# Nanobody swaps against an ArsR family regulator

The target is an ArsR family transcriptional regulatory protein from Gloeobacterales.

Target sequence: MDVQSDYEQRARAFMALSDPTRLQIVELLGSGGESSTSEVAERLGISLPLACHHTKLLVDVGLINKRKEGQTKYVSLNQGLLNALLASLSGRAAR

Starting nanobody, numbered sequentially along the chain: QVQLVESGGGLVQAGGSLRLSCAASRRTGSIFAVAWFRQAPGKEREFVAKIHPAFDYTTYGDSVKGRFTISRDKGKNTVYLQMDSLKPEDTAVYYCAAALENPIYDRPEDYDYWGQGTQVTVSS

Predicted complex (target, then binder):
């Protein structure tokens, strides 16, 4: 939990955002709330495997929360963590 | 190779407060999250609180939300659990745990390293 580890984790999160499809997923979930991964695929016009791939990359860095209900996987934007990540660039998180 | 050592447990009256500490000794990679779990006799380990150190982002179990605060000291590799308004049902062994990757469901199996635990006893 040292300062170098913090920068490595933040860099990974920004790298996850550095993709047009993943930006669309973040916007979709931010405006529309929790969605199934099938719904994400439908709304973006991409295959389910590709939607699952992109959501997994965002889940891995904590920007998307995942829960299961039966066989369905639901994803939602972790707005708090996204806000904290962005604030780290402006110095607001350090206050 | 991460070693976690909890401290600060003890006996306290209902309504009282305690502050637990979790010190990390050393590591060779990034820690994604640090959490507190607790285990009462005869029960399974229950998620209490989690911090994502890189973001100072915290989450809480429903039973402790509003009463417990997880925080960290960037300079000391230490995570704290401030426990206020303690109740007898908070009596448990409290464990610090660390995850190298996002602990998606906050289950004990999602965490890679564990401390030995510290006892918290809340008398009525």
């Amino acid at each position: 939990m040292d300062v170098q580890s913090d920068y490595e984790q933040r860099a990974r999160a920004f790298m996850a955002l550095s993709d047009p499809t993943r930006l669309q997923i973040v916007e979709l979930l931010g405006s529309g709330g929790e969605s199934s991964t099938s719904e994400v695929a439908e709304r973006l016009g991409i295959s389910l495997p590709l939607a699952c791939h992109h959501t997994k990359l965002l889940v891995d860095v904590g920007l998307i929360n995942k829960r299961k209900e039966g066989q369905t996987k639901y994803v939602s934007l972790n707005q708090g963590l996204l806000n904290a990540l962005l604030a780290s660039l402006s110095g607001r998180a350090a206050r | 190779q991460v070693q976690l050592v909890e401290s600060g447990g003890g006996l306290v009256q209902a309504g009282g407060s305690l502050r637990l500490s979790c010190a990390a000794s050393r590591r060779t990679g990034s820690i994604f999250a640090v959490a507190w779990f607790r285990q009462a006799p005869g029960k399974e380990r229950e998620f209490v609180a989690k911090i994502h150190p890189a973001f100072d982002y915290t989450t809480y179990g429903d039973s402790v939300k509003g009463r417990f605060t997880i925080s960290r000291d960037k300079g000391k590799n230490t995570v704290y659990l401030q426990m206020d308004s303690l109740k007898p049902e908070d009596t448990a062994v409290y464990y610090c745990a660390a995850a190298l990757e996002n602990p998606i469901y906050d289950r004990p199996e999602d965490y890679d390293y564990w401390g030995q635990g510290t006892q918290v006893t809340v008398s009525s």

All structures and effects on binding described here come from computation, not from experiment.

## The CDR1 and CDR2 loops

Problem: What does F32Q/D56K, spanning the binder's CDR1 and CDR2, do to the starting design?

Solution: It is predicted to bind far worse, and no reliable pose emerges. Binder F32 normally rests against target V61, while binder D56 has no steady partner. Losing a hydrophobic contact may matter, but the accompanying charge reversal could too.

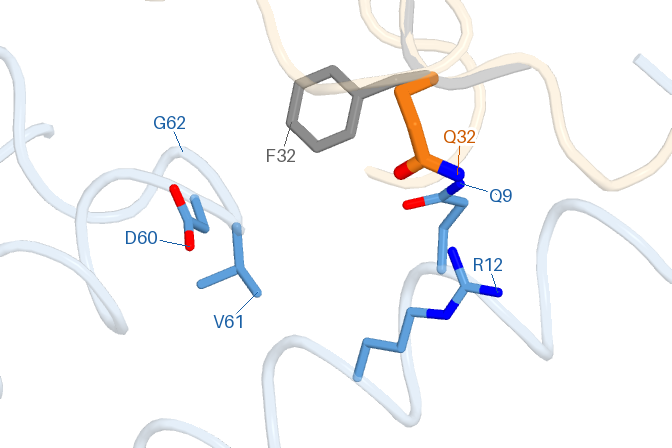
F32Q, overlaid on the earlier pose near target Q9 and V61, with the old side chain gray, the new one orange and target residues blue. These views use one predicted model apiece and draw its polar contacts as dashes; the text counts only contacts that most of the models share.

Problem: How does the CDR2 swap F55R fare?

Solution: Predicted binding is far worse, with no dependable placement. Binder F55 lies against target R10, L81 and L85. Arginine would bring a positive charge beside two leucines and another arginine, probably a poor match.

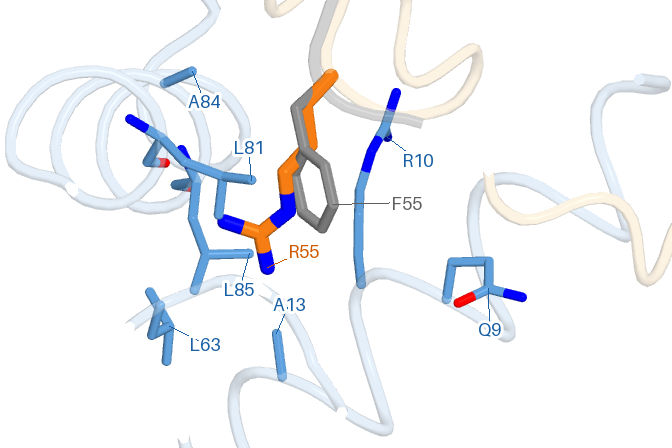
F55R, overlaid on the earlier pose near target R10, L81 and L85.

Problem: What happens with S30Y in CDR1?

Solution: Predicted binding is about the same, so the starting design stays. Serine hydrogen-bonds to target S5 and touches Q9. Tyrosine keeps Q9 and trades the S5 bond for contact and a hydrogen bond with target R12, apparently an even exchange.

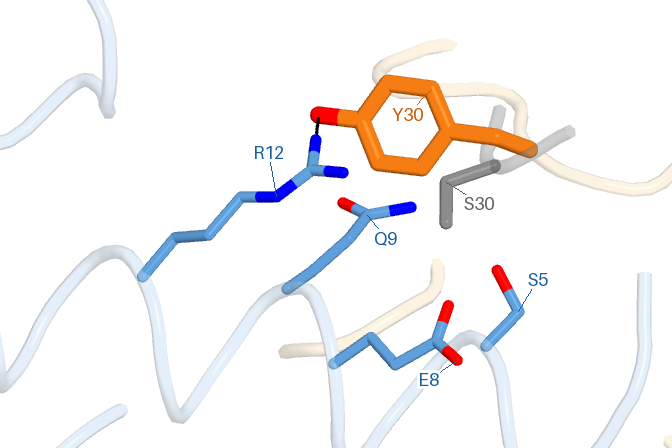
S30Y beside target S5, Q9 and R12.

Problem: And S30Y/A54G, which also alters CDR2?

Solution: Again the prediction hardly moves, and neither swap is kept. Binder Y30 lies along target E8, Q9 and R12. Glycine gives up alanine's packing against target D6 and Q9, but its backbone bonds to target Q9 as well as R10.

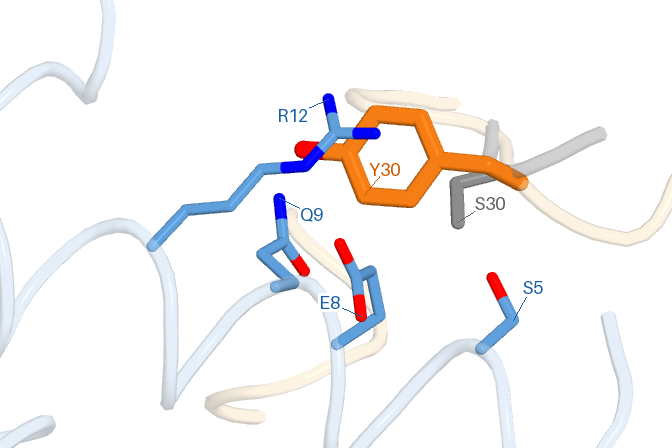
S30Y beside target E8, Q9 and R12.

## Position 54 and the surrounding loops

Problem: What comes of A54Q/I104M, in CDR2 and CDR3?

Solution: This design is predicted to bind far worse and has no trustworthy pose. Binder A54 sits against target D6 and Q9 with its backbone bonded to R10, which may leave no room for glutamine. Binder I104, which touches target V59 and K66, also changes, so the cause is uncertain.

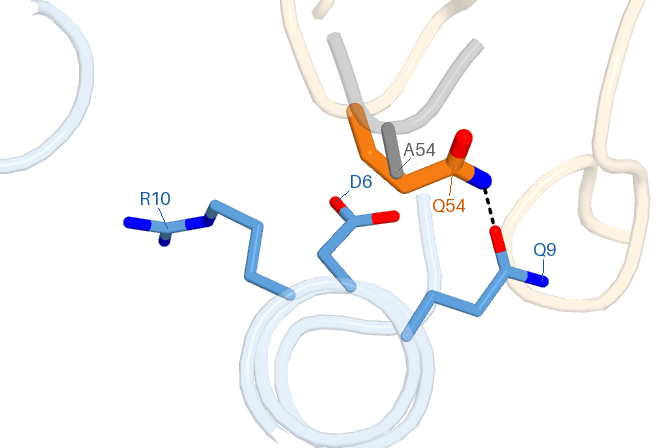
A54Q beside target D6, Q9 and R10.

Problem: What about two glycines, S30G/F55G?

Solution: Far worse binding is predicted, and the pose is unresolved. The swaps remove the serine that bonds to target S5 and the ring that covers target R10, L81 and L85. Uncovering the leucines is a plausible cost, as is greater loop flexibility.

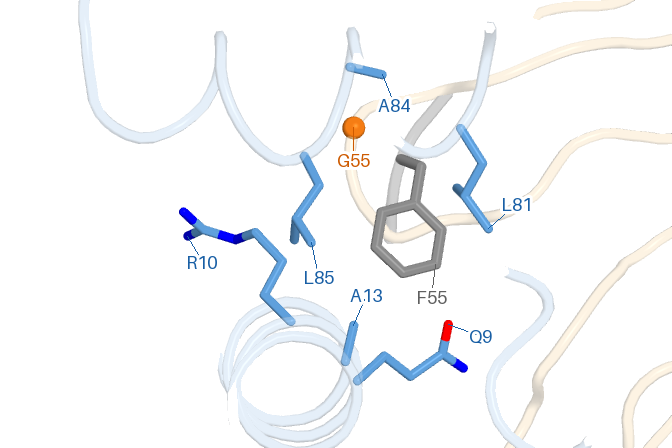
F55G beside target R10, L81 and L85.

Problem: What does A54G do alone?

Solution: It leaves predicted binding about level and is not kept. The packing against target D6 and Q9 goes, while the backbone bond to R10 stays. Alanine's methyl group therefore seems dispensable.

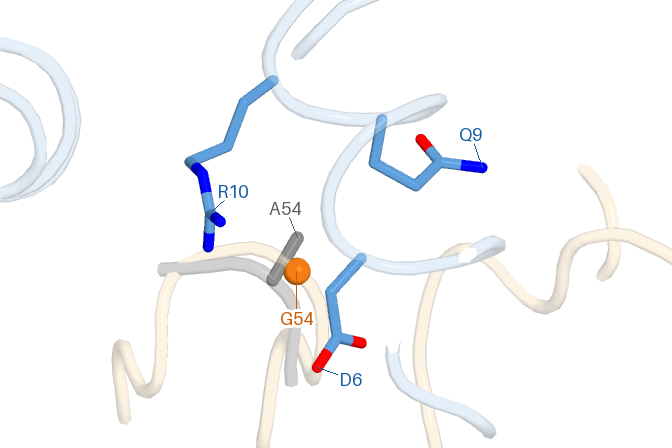
A54G beside target D6, Q9 and R10.

Problem: How does A54E/I104L compare with the starting design?

Solution: It is predicted to bind far worse, without a credible pose. Glutamate would add bulk and negative charge beside target D6. Leucine is a mild replacement for the isoleucine against target V59 and K66, so position 54 is the likelier cause, though it is not isolated.

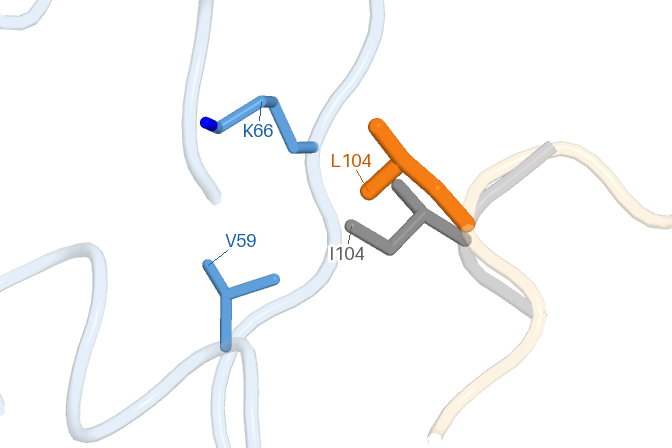
I104L, overlaid on the earlier pose near target V59 and K66.

## CDR2 and the target face around L81

Problem: What follows from S30Y/H52I, in CDR1 and CDR2?

Solution: This design is predicted to bind better and becomes the best design so far. Binder Y30 spreads over target S5, E8, Q9 and R12. Binder H52 packed against target L81, whereas isoleucine only grazes L81 and Q9. Target Q9 also gains a bond to the binder's F32 backbone and contact with its F55.

Since S30Y alone is neutral, H52I appears to make the difference, at least alongside tyrosine. Its own sparse contacts do not explain why.

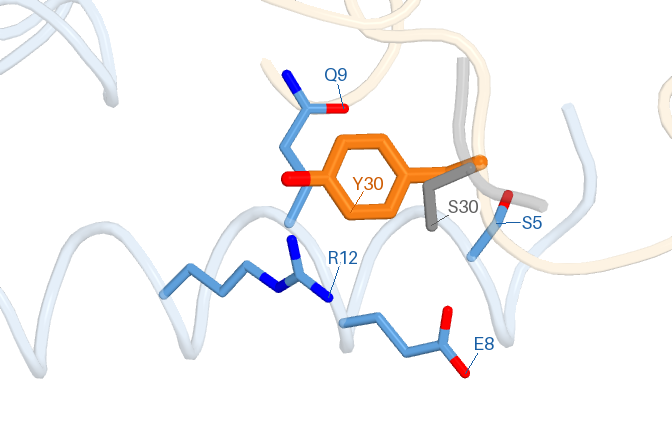
S30Y beside target S5, E8, Q9 and R12.

Problem: With S30Y/H52I in place, what does F55V do?

Solution: Predicted binding is essentially unchanged, and F55 stays. Valine loses target Q9 and L81 but still meets R10, A84 and L85. This patch seems to accept a smaller hydrophobic group in place of a ring.

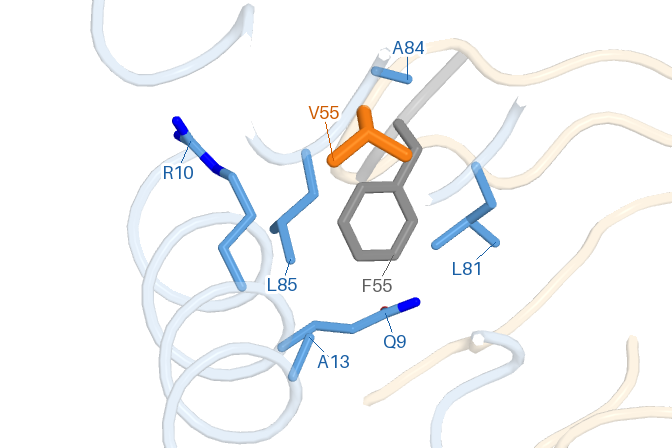
F55V beside target R10, L81, A84 and L85.

Problem: What is the effect of Y57F in CDR2?

Solution: Better binding is predicted, and Y57F joins the best design so far. Removing the hydroxyl ends a hydrogen bond to target N78, while the ring stays against N78, G80 and L81. That bond may not have repaid the cost of taking the hydroxyl out of water.

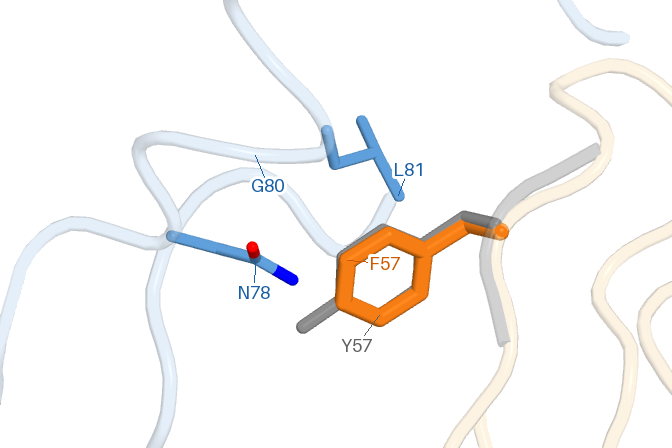
Y57F beside target N78, G80 and L81.

Problem: How does the CDR2 pair I52L/F57E perform?

Solution: It is predicted to bind worse and is dropped. Leucine merely brushes target L81, and glutamate retains only target G80 of the ring's three partners. Binder A54 also loses its backbone bond to target R10. A charge probably suits this surface less than a ring, although I52L may contribute.

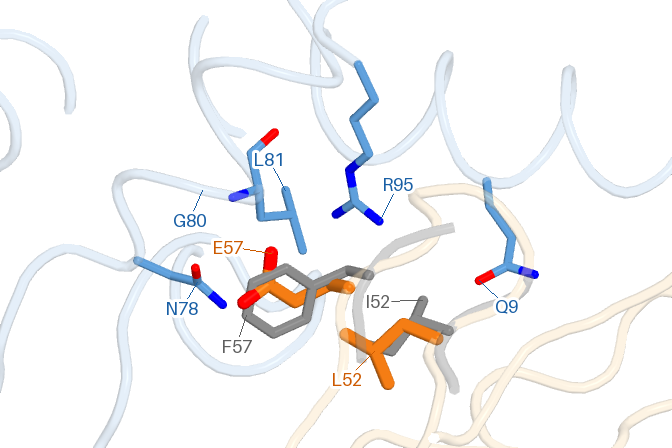
I52L/F57E beside target Q9, N78, G80 and L81.

## The loops facing the target's first helix

Problem: What do two histidines, Y30H/A54H, bring?

Solution: Predicted binding is far worse, and no pose is secure. Binder Y30's broad contact with target S5, E8, Q9 and R12 is at stake. Serine is tolerated there, however, so crowding at position 54 seems the stronger explanation.

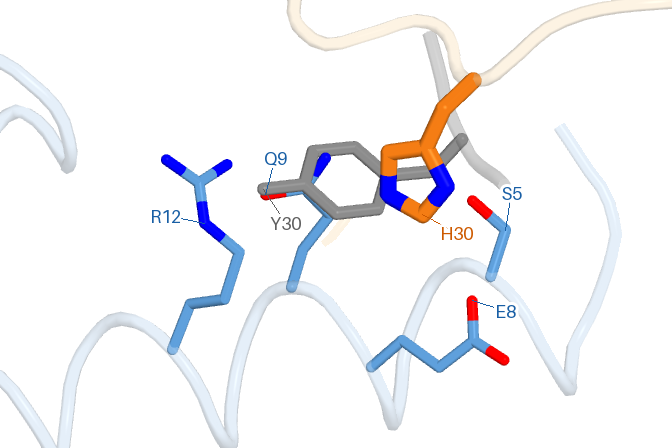
Y30H beside target S5, E8, Q9 and R12.

Problem: What happens with A54F/F57Y in CDR2?

Solution: This design is also predicted to bind far worse, with no convincing pose. F57Y restores a tyrosine that earlier designs accommodate against target N78, G80 and L81. Suspicion thus falls mainly on the ring at binder position 54, close against target D6, Q9 and R10.

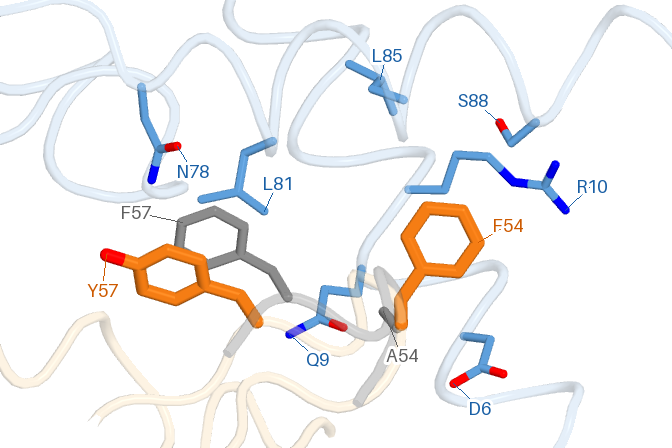
A54F/F57Y beside target D6, Q9, R10, N78 and L81.

Problem: How do the larger aromatics of Y30W/F55Y fare?

Solution: The prediction is for worse binding, so neither is kept. Tryptophan holds target Q9 and R12 but loses S5 and E8. Tyrosine holds target R10, L81 and L85 but loses Q9 and A84. Both cover fewer residues despite their size, and either could be responsible.

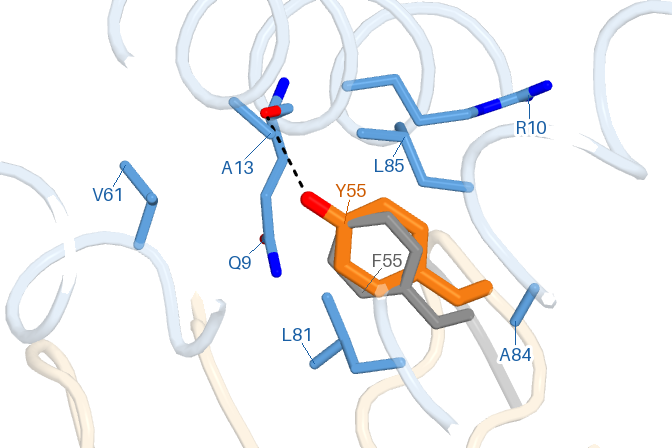
F55Y beside target Q9, R10, L81, A84 and L85.

Problem: What does G29H/F55L, in CDR1 and CDR2, do?

Solution: It is predicted to bind worse. Binder G29 skims target S5 and E8, whereas histidine finds no steady partner. Leucine keeps all of phenylalanine's partners except target Q9. Binder Y30 loses target S5 and E8, and binder A54 loses its bond to target R10, suggesting that the loops shift.

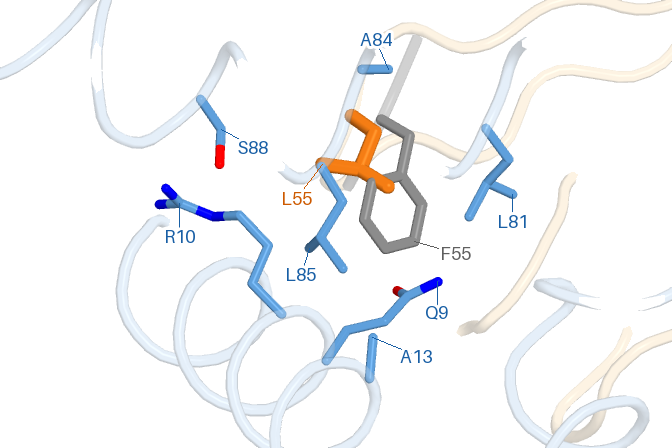
F55L beside target R10, L81, A84 and L85.

Problem: What about the single CDR1 swap G29Y?

Solution: Far worse binding is predicted. Despite a new backbone hydrogen bond to target S5, binder Y30 again loses target S5 and E8, and binder P53 loses target M1. Both replacements of G29 coincide with the same losses at Y30, so glycine may be what lets its neighbour settle.

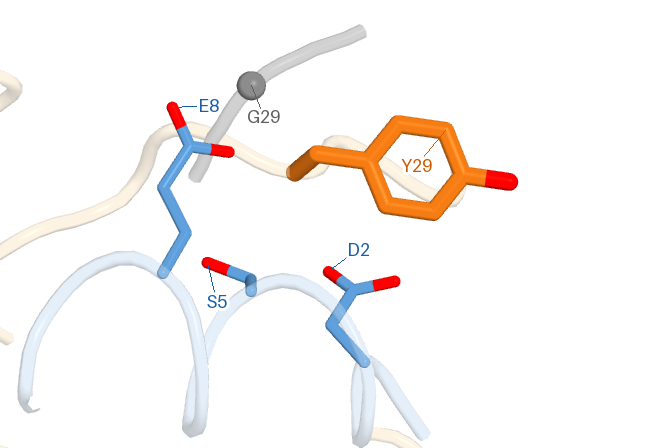
G29Y beside target D2, S5 and E8.

Problem: How does A54G/F55M in CDR2 compare with the best design so far?

Solution: It is predicted to bind better, and both swaps are carried forward. Glycine's backbone bonds to target Q9 as well as R10, and methionine keeps phenylalanine's partners, target Q9, R10, L81, A84 and L85. Binder Y30 loses target S5 but bonds to Q9, while binder I52 settles against target L81 and binder V34 meets target M1.

A flexible hydrophobic chain beside glycine may let the loop seat more closely. Neither swap is tested alone in this background, so the credit belongs to the pair.

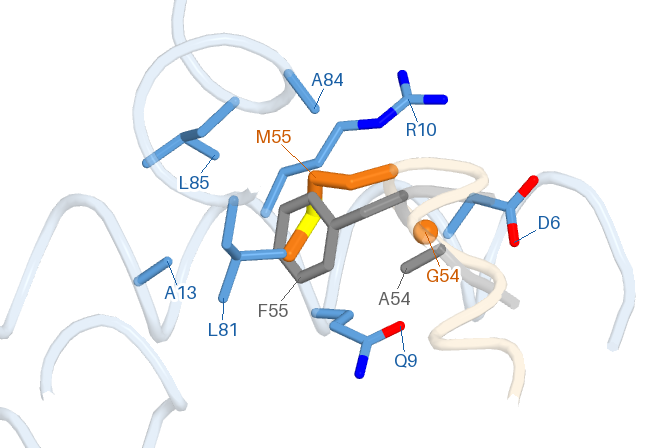
A54G/F55M beside target Q9, R10, L81, A84 and L85.

Problem: From there, what does F32I/G54S, in CDR1 and CDR2, do?

Solution: It is predicted to bind far worse and yields no reliable pose. Both binder positions offer backbone bonds to target Q9; F32 also covers target V61, and G54 bonds to target R10. Branched isoleucine or serine's added bulk could disturb this arrangement, and their effects cannot be separated.

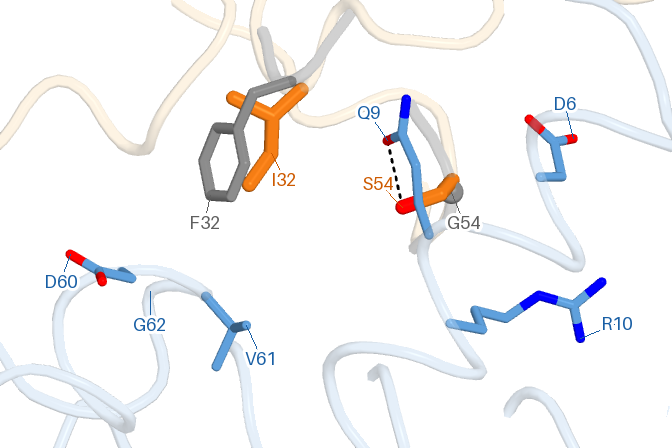
F32I/G54S beside target Q9, R10 and V61.

## What this target wants

The best design overall carries S30Y/H52I/A54G/F55M/Y57F. It has a confidently modelled interface and is predicted to bind far better than the start.

Final nanobody: QVQLVESGGGLVQAGGSLRLSCAASRRTGYIFAVAWFRQAPGKEREFVAKIIPGMDFTTYGDSVKGRFTISRDKGKNTVYLQMDSLKPEDTAVYYCAAALENPIYDRPEDYDYWGQGTQVTVSS

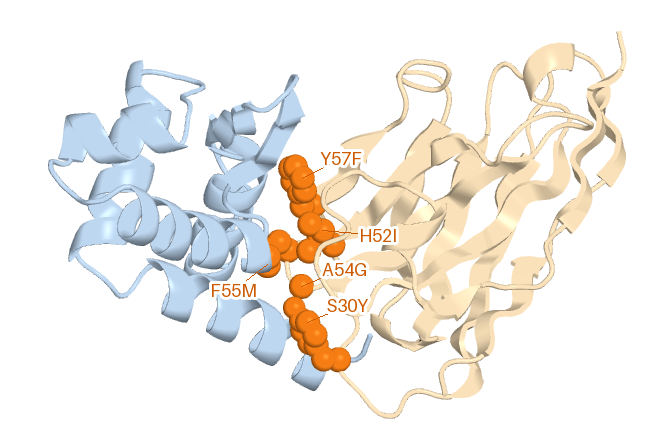
The final complex, with the target pale blue, the binder pale orange and the changed side chains as orange spheres.

Along the target's first helix, the predictions favor a close backbone fit. Binder position 54 suits glycine or alanine, bonded to target R10; every design with anything larger there fails to find a reliable pose, though each carries a second swap. Binder Y30 covers target E8, Q9 and R12, but brings no predicted gain alone. The predictions also favor keeping G29 and, more tentatively, F32 against target V61.

Around target L81, A84 and L85, they favor uncharged, hydrophobic binder side chains: isoleucine at 52, methionine at 55 paired with G54, and phenylalanine at 57. Valine and phenylalanine also serve at 55.

The final model has further supports, never tested individually. Binder R27 and R72 form salt bridges with target D2 and D6, respectively. Binder V34, P53 and V79 surround target M1, and binder N102 and I104 hold target V59.

The predictions argue against bulk at binder positions 29 and 54, arginine at 55, and probably glycine at 55 or glutamate at 57. Here they tend to favor a snug fit over a larger side chain or an extra hydrogen bond.